Side-chain swaps in a minibinder for 5-formyltetrahydrofolate cyclo-ligase

The target, 5-formyltetrahydrofolate cyclo-ligase from Nitrospirota: MLATLKKEIRRGVLGIRDSLSVQDRINFSRQICNNLLNLEEFSKAKVVHFFLNTKSEVITEDAVRKSLLIGKDVVVPVIDKEHKRILLSKLNDYDNELMVMPHGIHEPRTEFFRPVQLNNIDLMAIPGVAFDKSGHRLGYGAGYYDKLLETEHTRPLLVALAFELQIVDEIPVGSHDVRVDMIVTEERIIRITGSAGLHSRLTWNS

The starting design, an 82-residue helical binder: MSEEEEDKEELKEYALEMVEYFRSDGDPEYLEELKEEVRSYDLDNPEDFKDIYNFMMDILIDAEAIEKFERLYNKVKKRRRR

The two are predicted to dock like this:
């Protein structure tokens, strides 16, 4: 029953997201990028993680490039196949340090791997399939971000980058998916009150 | 059992094995959730057939596992076109 509910939500949301025109996806992603970069929380963040988009996800290239330009320490994920986990790596040059992996995902080339520990990240932009206004996140199922974040007492501010169409009324209870602290869409910023286990490296002026 | 039904069984069995292989080092309750998701796909349903592909591509991070899954997936896909 829980698996069926999650499957139905994923199918519904991905169906709509996959139907976005290329131009709409580009335009909405740029607005999401602008909304993120205008946050006080982003301004205060020194070390910022971005996922590198695949499929019909929010396109993060502009946010990454602008963050590098304004002097943020930018961190991106790298798959550790041997230990079946995500590692984090500092990115210095978008054009020269990334390679395209199978599935179209960009990752740092091995010679540019610069490991970063999770507790050194101030703000982490994360993906998902669907989100609700309580901060619950529904992923594809692999749970690599959930695994990365599950064992830490201190963690970055978690900011979902999502299209507004990915916001649903309720994500099913019992999910092991990590809760986010904020959701940034092309239309609004949703700040999640009372996020359990939130340990921020940033001073919040809320 | 027809060849098509055997191919579907092989695909789903491999998917379950790979979920176990890649996620067995984590929370056992979460591993069971992932397995239940794989079991929930009806491969005769075109939407479920597309969904199992997307679900498994998020789990499979090994090139050899991806290649084998895609071979099995495409074998089932080709039969549906005929």
């Amino acid at each position: 029953m829980l698996a069926t509910l999650k499957k139905e939500i994923r199918r519904g949301v991905l169906g709509i997201r996959d139907s976005l025109s290329v131009q709409d996806r580009i335009n909405f992603s740029r607005q999401i990028c602008n909304n993120l970069l205008n946050l006080e929380e982003f301004s205060k963040a020194k070390v910022v993680h971005f996922f590198l988009n695949t499929k019909s996800e929010v396109i993060t290239e502009d946010a990454v490039r602008k963050s590098l330009l304004i002097g943020k320490d930018v961190v991106v994920p790298v798959i550790d196949k041997e230990h079946k986990r995500i590692l984090l790596s500092k990115l210095n040059d978008y054009d020269n340090e990334l390679m395209v992996m199978p599935h179209g995902i960009h990752e740092p080339r091995t010679e540019f791997f610069r490991p970063v520990q999770l507790n050194n990240i101030d703000l982490m932009a994360i993906p998902g399939v669907a989100f609700d206004k309580s901060g619950h996140r529904l992923g594809y199922g692999a749970g690599y971000y959930d695994k990365l974040l599950e064992t830490e007492h201190t963690r970055p501010l978690l900011v979902a980058l999502a299209f507004e169409l990915q916001i649903v009324d309720e994500i099913p209870v019992g999910s092991h998916d990590v809760r986010v602290d904020m959701i940034v869409t092309e239309e609004r910023i949703i700040r999640i009150t009372g996020s359990a286990g939130l340990h921020s490296r940033l001073t919040w002026n809320s | 059992m027809s060849e098509e039904e055997e191919d579907k069984e092989e695909l789903k069995e491999y998917a379950l094995e790979m979920v176990e292989y890649f996620r067995s080092d984590g929370d056992p309750e979460y591993l069971e959730e992932l397995k239940e998701e794989v079991r929930s796909y009806d491969l005769d349903n075109p939407e479920d057939f597309k969904d199992i592909y997307n679900f498994m591509m998020d789990i499979l991070i090994d090139a050899e596992a991806i290649e084998k899954f895609e071979r099995l997936y495409n074998k089932v896909k080709k039969r549906r076109r005929r």

The site on the target includes a basic helical stretch (K6, K7, R10, R11), a loop with exposed backbone (Y140 to G143), and the helical residues Y144, D146, K147 and E150. H176 and D177 lie in another loop, while K84 and H103 offer further surfaces for packing. All structures and binding effects here are computed, not measured. Every swap is made in the binder, and each mutant is built on the best design so far.

The first mutant is R23Q/E33R. Of the two, starting design and mutant, the better predicted binder is the starting design. The binder's R23, in helix 1, hydrogen-bonds to the backbone of target A142, and its E33, in helix 2, forms a salt bridge with target K6. The mutant has no reliable modelled position on the target. Arginine facing a lysine probably causes repulsion, although the shortened side chain at 23 may also contribute.

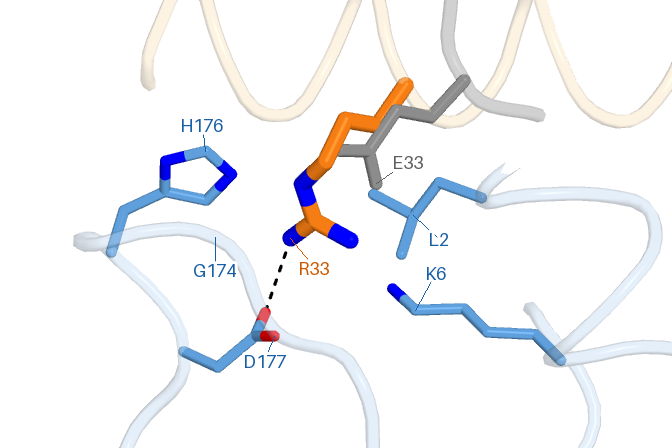
E33R beside target K6, H176 and D177, with the old side chain in gray, the new one in orange and the target's residues in blue. Throughout, dashed lines are the polar contacts of just the one model drawn; the text follows the consensus of the predictions, so the two can differ.

Next comes L34K/S40G/L60F/I61T. Predicted binding moves downward, and no clear binding arrangement emerges. In the starting design, L34 lies against target G141, S40 hydrogen-bonds to target K7, and the loop residue I61 rests on target I79, K84 and Y144; L60 has no lasting contact. Trading two hydrophobic contacts for polar groups could explain the loss, as could a glycine loosening helix 2.

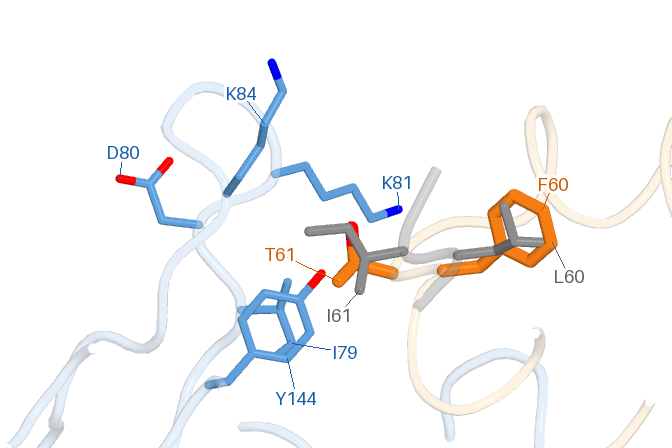
I61T and L60F near target I79, K84 and Y144, overlaid on the earlier design's pose.

Put simply, D48Q/F55T/D58K/I61D is predicted to make the binder stick less tightly. In helix 3, D48 pairs with target K7 and R11, F55 rests on target Y140, and D58 hydrogen-bonds to the target backbone at G141 and A142. The mutant, which cannot be placed with confidence, removes two acids and an aromatic ring and puts a charge in place of I61. Any of these could be responsible.

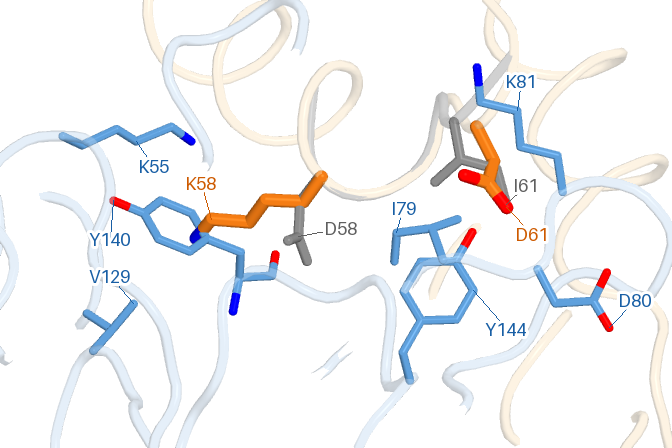
I61D and D58K near target K55, K81, Y140 and Y144, overlaid on the earlier design's pose.

According to the structural model, R23K/D25R/Y30W/I66A decreases binding and leaves the placement uncertain. The binder's D25 pairs with target K147, so arginine there sets like charges together. Tryptophan lacks the hydroxyl that Y30 can offer the backbone of target G141, and alanine has less reach than I66, which touches target H103. R23's backbone hydrogen bond is also at stake, so the cause remains open.

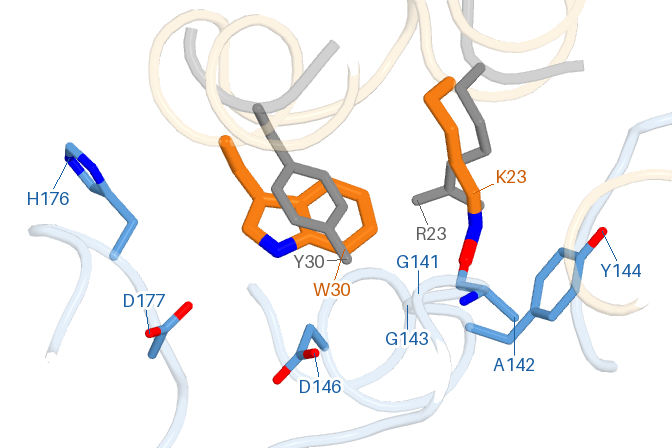
Y30W and R23K beside target G141 to Y144, D146 and H176.

Between E47Q/F55Y and the starting design, the prediction favors the starting design. E47, in helix 3, forms a salt bridge with target R11 that neutral glutamine cannot keep, and tyrosine adds a hydroxyl to the ring lying on target Y140. Both swaps are modest, yet the mutant finds no dependable pose. None of the swaps so far is kept.

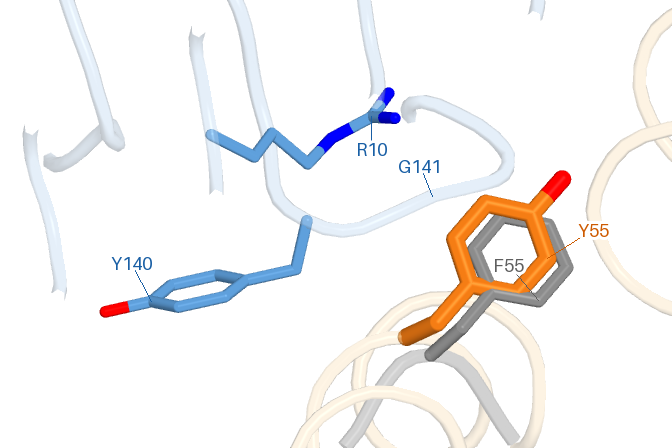
F55Y beside target R10, Y140 and G141.

With the single swap E37D, predicted binding moves upward. This helix 2 residue keeps its charge but loses a methylene group, and its salt bridge shifts from target R10 to K6. Elsewhere in the binder, E33 now lies against K6, and Y30 exchanges its hydrogen bond to target G141 for bonds to D146 and D177, while D27 loses its bond to H176. The shorter acid seems to let helix 2 settle more favorably. This mutant becomes the best design so far.

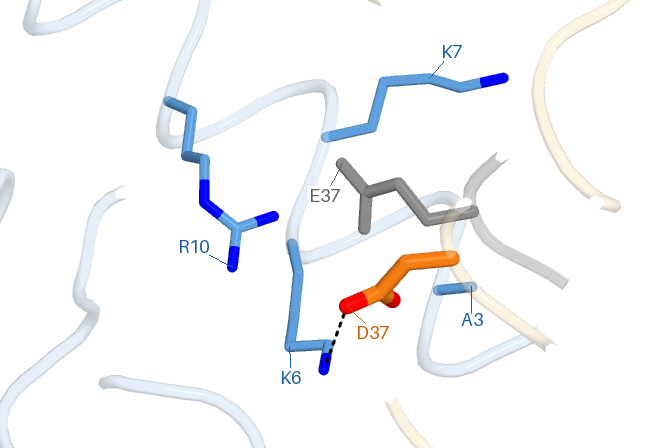
E37D beside target K6, K7 and R10.

Y21M/E33R/Y41Q/D48N is expected to make the binder stick much less tightly. In the best design so far, Y21 rests on target K84 and Y41 on K7, while E33 pairs with K6 and D48 with K7 and R11. The mutant has no trustworthy pose. It probably suffers from losing both acids that face these basic residues, along with two rings that can cover a lysine's hydrocarbon stem. It is set aside.

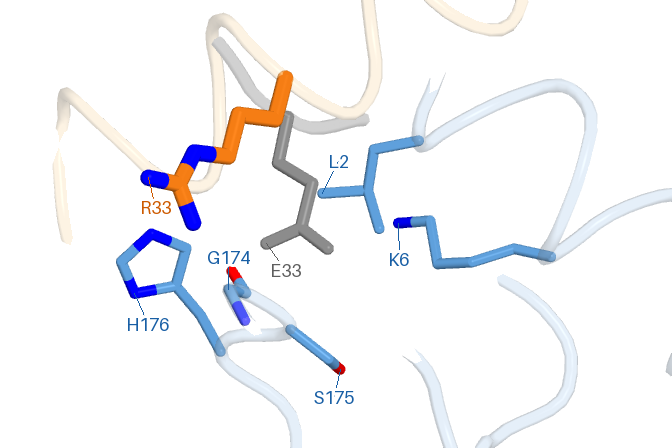
E33R near target K6, S175 and H176, overlaid on the earlier design's pose.

In the model, D25L/E33R sharply decreases binding, and the binder cannot be reliably placed. Leucine cannot maintain D25's salt bridge with target K147. Arginine reverses the charge of E33, which pairs with target K6 and hydrogen-bonds to the backbone of H176. All three mutants containing E33R have fared worse, which suggests that a positive charge suits this spot poorly, though the swap is never tested alone.

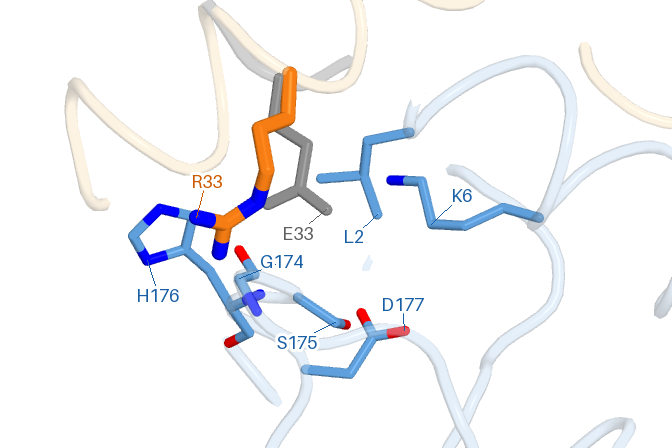
E33R near target K6, H176 and D177, overlaid on the earlier design's pose.

Of F22A/Y30R/L34T/S40A and the best design so far, the mutant is the better predicted binder. R30 gives up the tyrosine's hydrogen bonds to target D146 and D177, but still lies against D146 and H176 and bonds to the H176 backbone. Its positive charge plausibly suits this acidic neighborhood. A40 adds contact with target A3 and keeps the backbone hydrogen bond to K7. The smaller A22 and T34 only graze target K84 and G141, and the binder's R23 gains a bond to the G141 backbone. All four swaps are kept, with the credit unassigned.

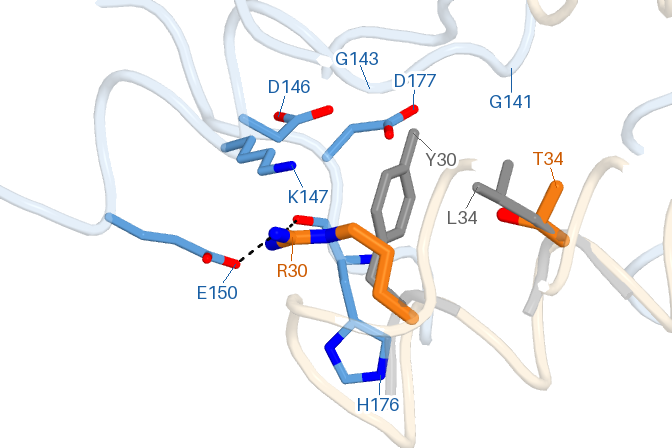
Y30R and L34T beside target G141, D146, E150, H176 and D177.

E47Q/F55Y is now tried on this new background. Predicted binding moves upward, and both swaps are carried forward. Q47 lies against target R11, just as E47 did. Y55 keeps the ring's contacts with target R10 and G141 but leaves Y140. The binder's E29 gains a hydrogen bond to target H176, while E33 loses its bonds to K6 and H176. Why does the same pair now help? One possibility is that E47 had already lost its salt bridge, so neutralizing it costs little. A swap's value can depend on its surroundings.

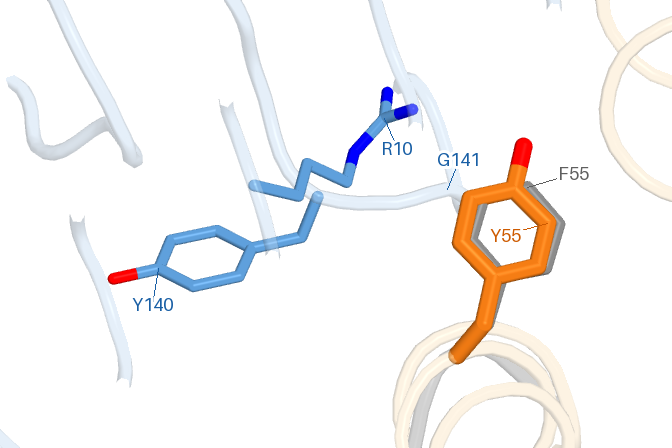
F55Y with target R10, Y140 and G141.

Put simply, R30K/Y41Q/D48T/I61S is predicted to loosen the binder's hold greatly. R30 by now pairs with target E150 as well as bonding to H176, and lysine keeps its charge without its flat, multi-donor tip. The other swaps remove the ring on target K7, the acid bridging K7 and R11, and the isoleucine now resting on K81. With no convincing pose for the mutant, these effects cannot be separated.

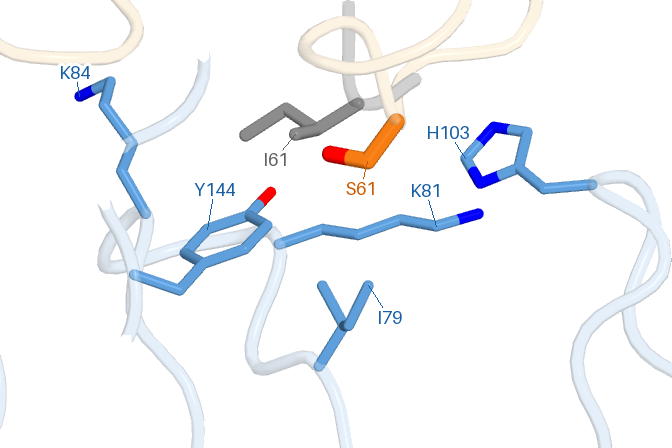
I61S near target I79, K81, K84 and Y144, overlaid on the earlier design's pose.

According to the model, A40P/D48E greatly decreases binding and leaves no settled pose. A40, at the end of helix 2, touches target A3 and makes a backbone hydrogen bond to K7, a geometry that proline could distort. Glutamate keeps the charge of D48 but may overreach target K7 and R11. Either change could account for the result.

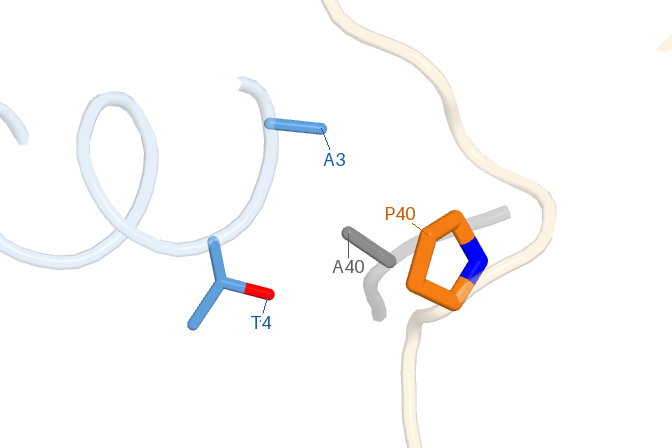
A40P near target A3 and T4, overlaid on the earlier design's pose.

Compared with R30N/Y41Q/I61T/I66S, the best design so far is by far the better predicted binder. Asparagine is neutral and probably too short to span target E150 and H176 as R30 does. The ring on target K7 goes too, and the side chain on K81 becomes smaller and more polar. I66 has no regular target contact at this stage. The mutant's position on the target is unresolved.

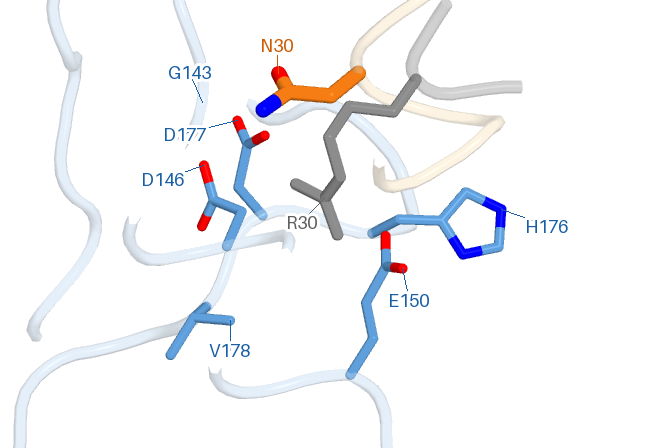
R30N near target D146, E150, H176 and D177, overlaid on the earlier design's pose.

For A22L/R30M/Y41Q/D48S, predicted binding moves steeply downward, again without a reliable placement. Leucine adds bulk where A22 only skims target K84. Methionine offers much of R30's length but cannot form its salt bridge to target E150. Replacing Y41 and D48 together probably leaves target K7 poorly partnered. The best design so far stands.

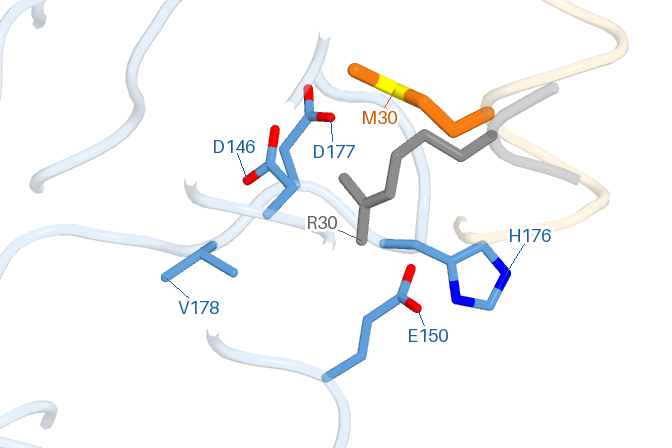
R30M near target D146, E150 and H176, overlaid on the earlier design's pose.

E3K/R23L is expected to make the binder stick more tightly. Position 3, in helix 1, has no sustained contact with either side chain. L23 gives up the arginine's hydrogen bond to target G141 and only brushes G141 and A142. Meanwhile, the binder's E33 regains its bonds to target K6 and H176, Y21 gains a backbone hydrogen bond to K84, and R30 loses its pairing with E150. The swapped residues' own contacts do not explain the gain, which may be indirect. Both swaps are kept.

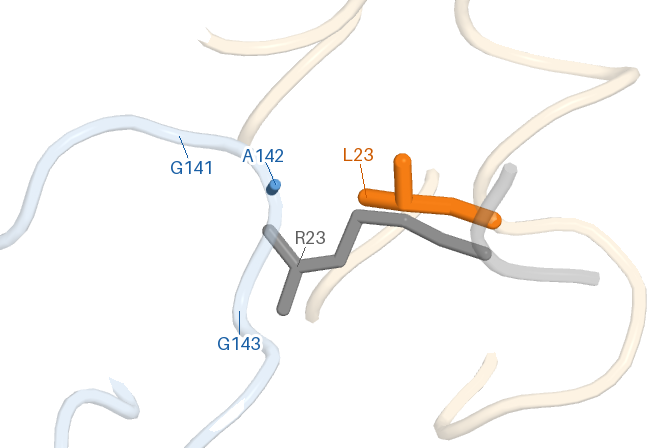
R23L beside target G141, A142 and G143.

In the structural model, E33S/N54D/D58N/R80L increases binding. S33 replaces the salt bridge to target K6 with a hydrogen bond and gives up the contacts with S175 and H176. N58 stays against target Y140 but loses the salt bridge that D58 was making with K55. N54 only just reached K55, and neither D54 nor position 80 holds any steady contact. The binder's T34 gains a hydrogen bond to the backbone of target G141, which may help offset the lost charge pairs. All four swaps are kept.

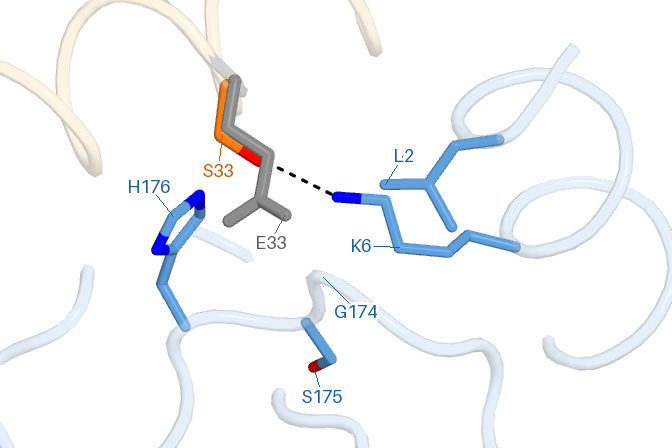
E33S beside target K6, S175 and H176.

This last mutant is the best design overall. It is predicted to bind far better than the start, and its interface is modelled with confidence.

Its sequence: MSKEEEDKEELKEYALEMVEYALSDGDPERLESTKEDVRAYDLDNPQDFKDIYDYMMNILIDAEAIEKFERLYNKVKKRLRR

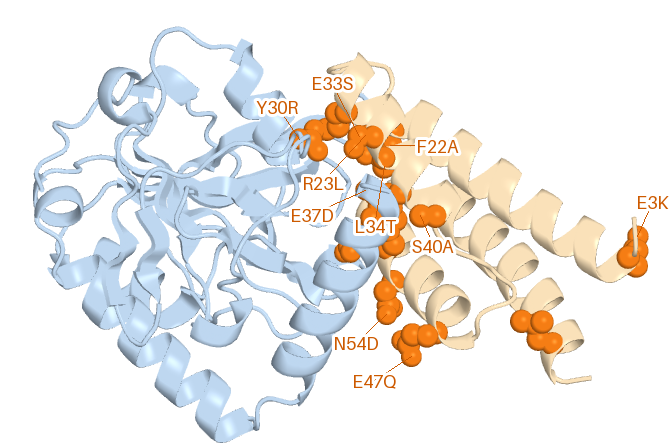
The whole final complex, with the target in pale blue, the binder in pale orange and the side chains that differ from the start as orange spheres.

The predictions favor a binder that meets the target's basic helix with short acids: D37 for K6 and R10, D48 for K7 and R11, and D51 for R11. Around them, Y41 and Y55 lay rings on target K7 and R10, A40 fits against A3, and the neutral S33 and Q47 suffice beside K6 and R11. The target's acidic patch appears to suit arginine at binder position 30, which finally pairs with D146 and D177 and bonds to the H176 backbone. The target's Y140 to A142 loop takes a hydrogen bond from T34 and packing from N58 and I59. Hydrophobic surface completes the interface, with Y21 and I61 on target K84 and M57 on H103.

The predictions disfavor arginine at 33, glycine or proline at 40, polar residues at 61, and replacing R30, Y41 or D48. These cautions are inferences, since each such swap came with others. Only E37D was tested alone, and it suggests that the reach of a charged side chain matters as well as its sign.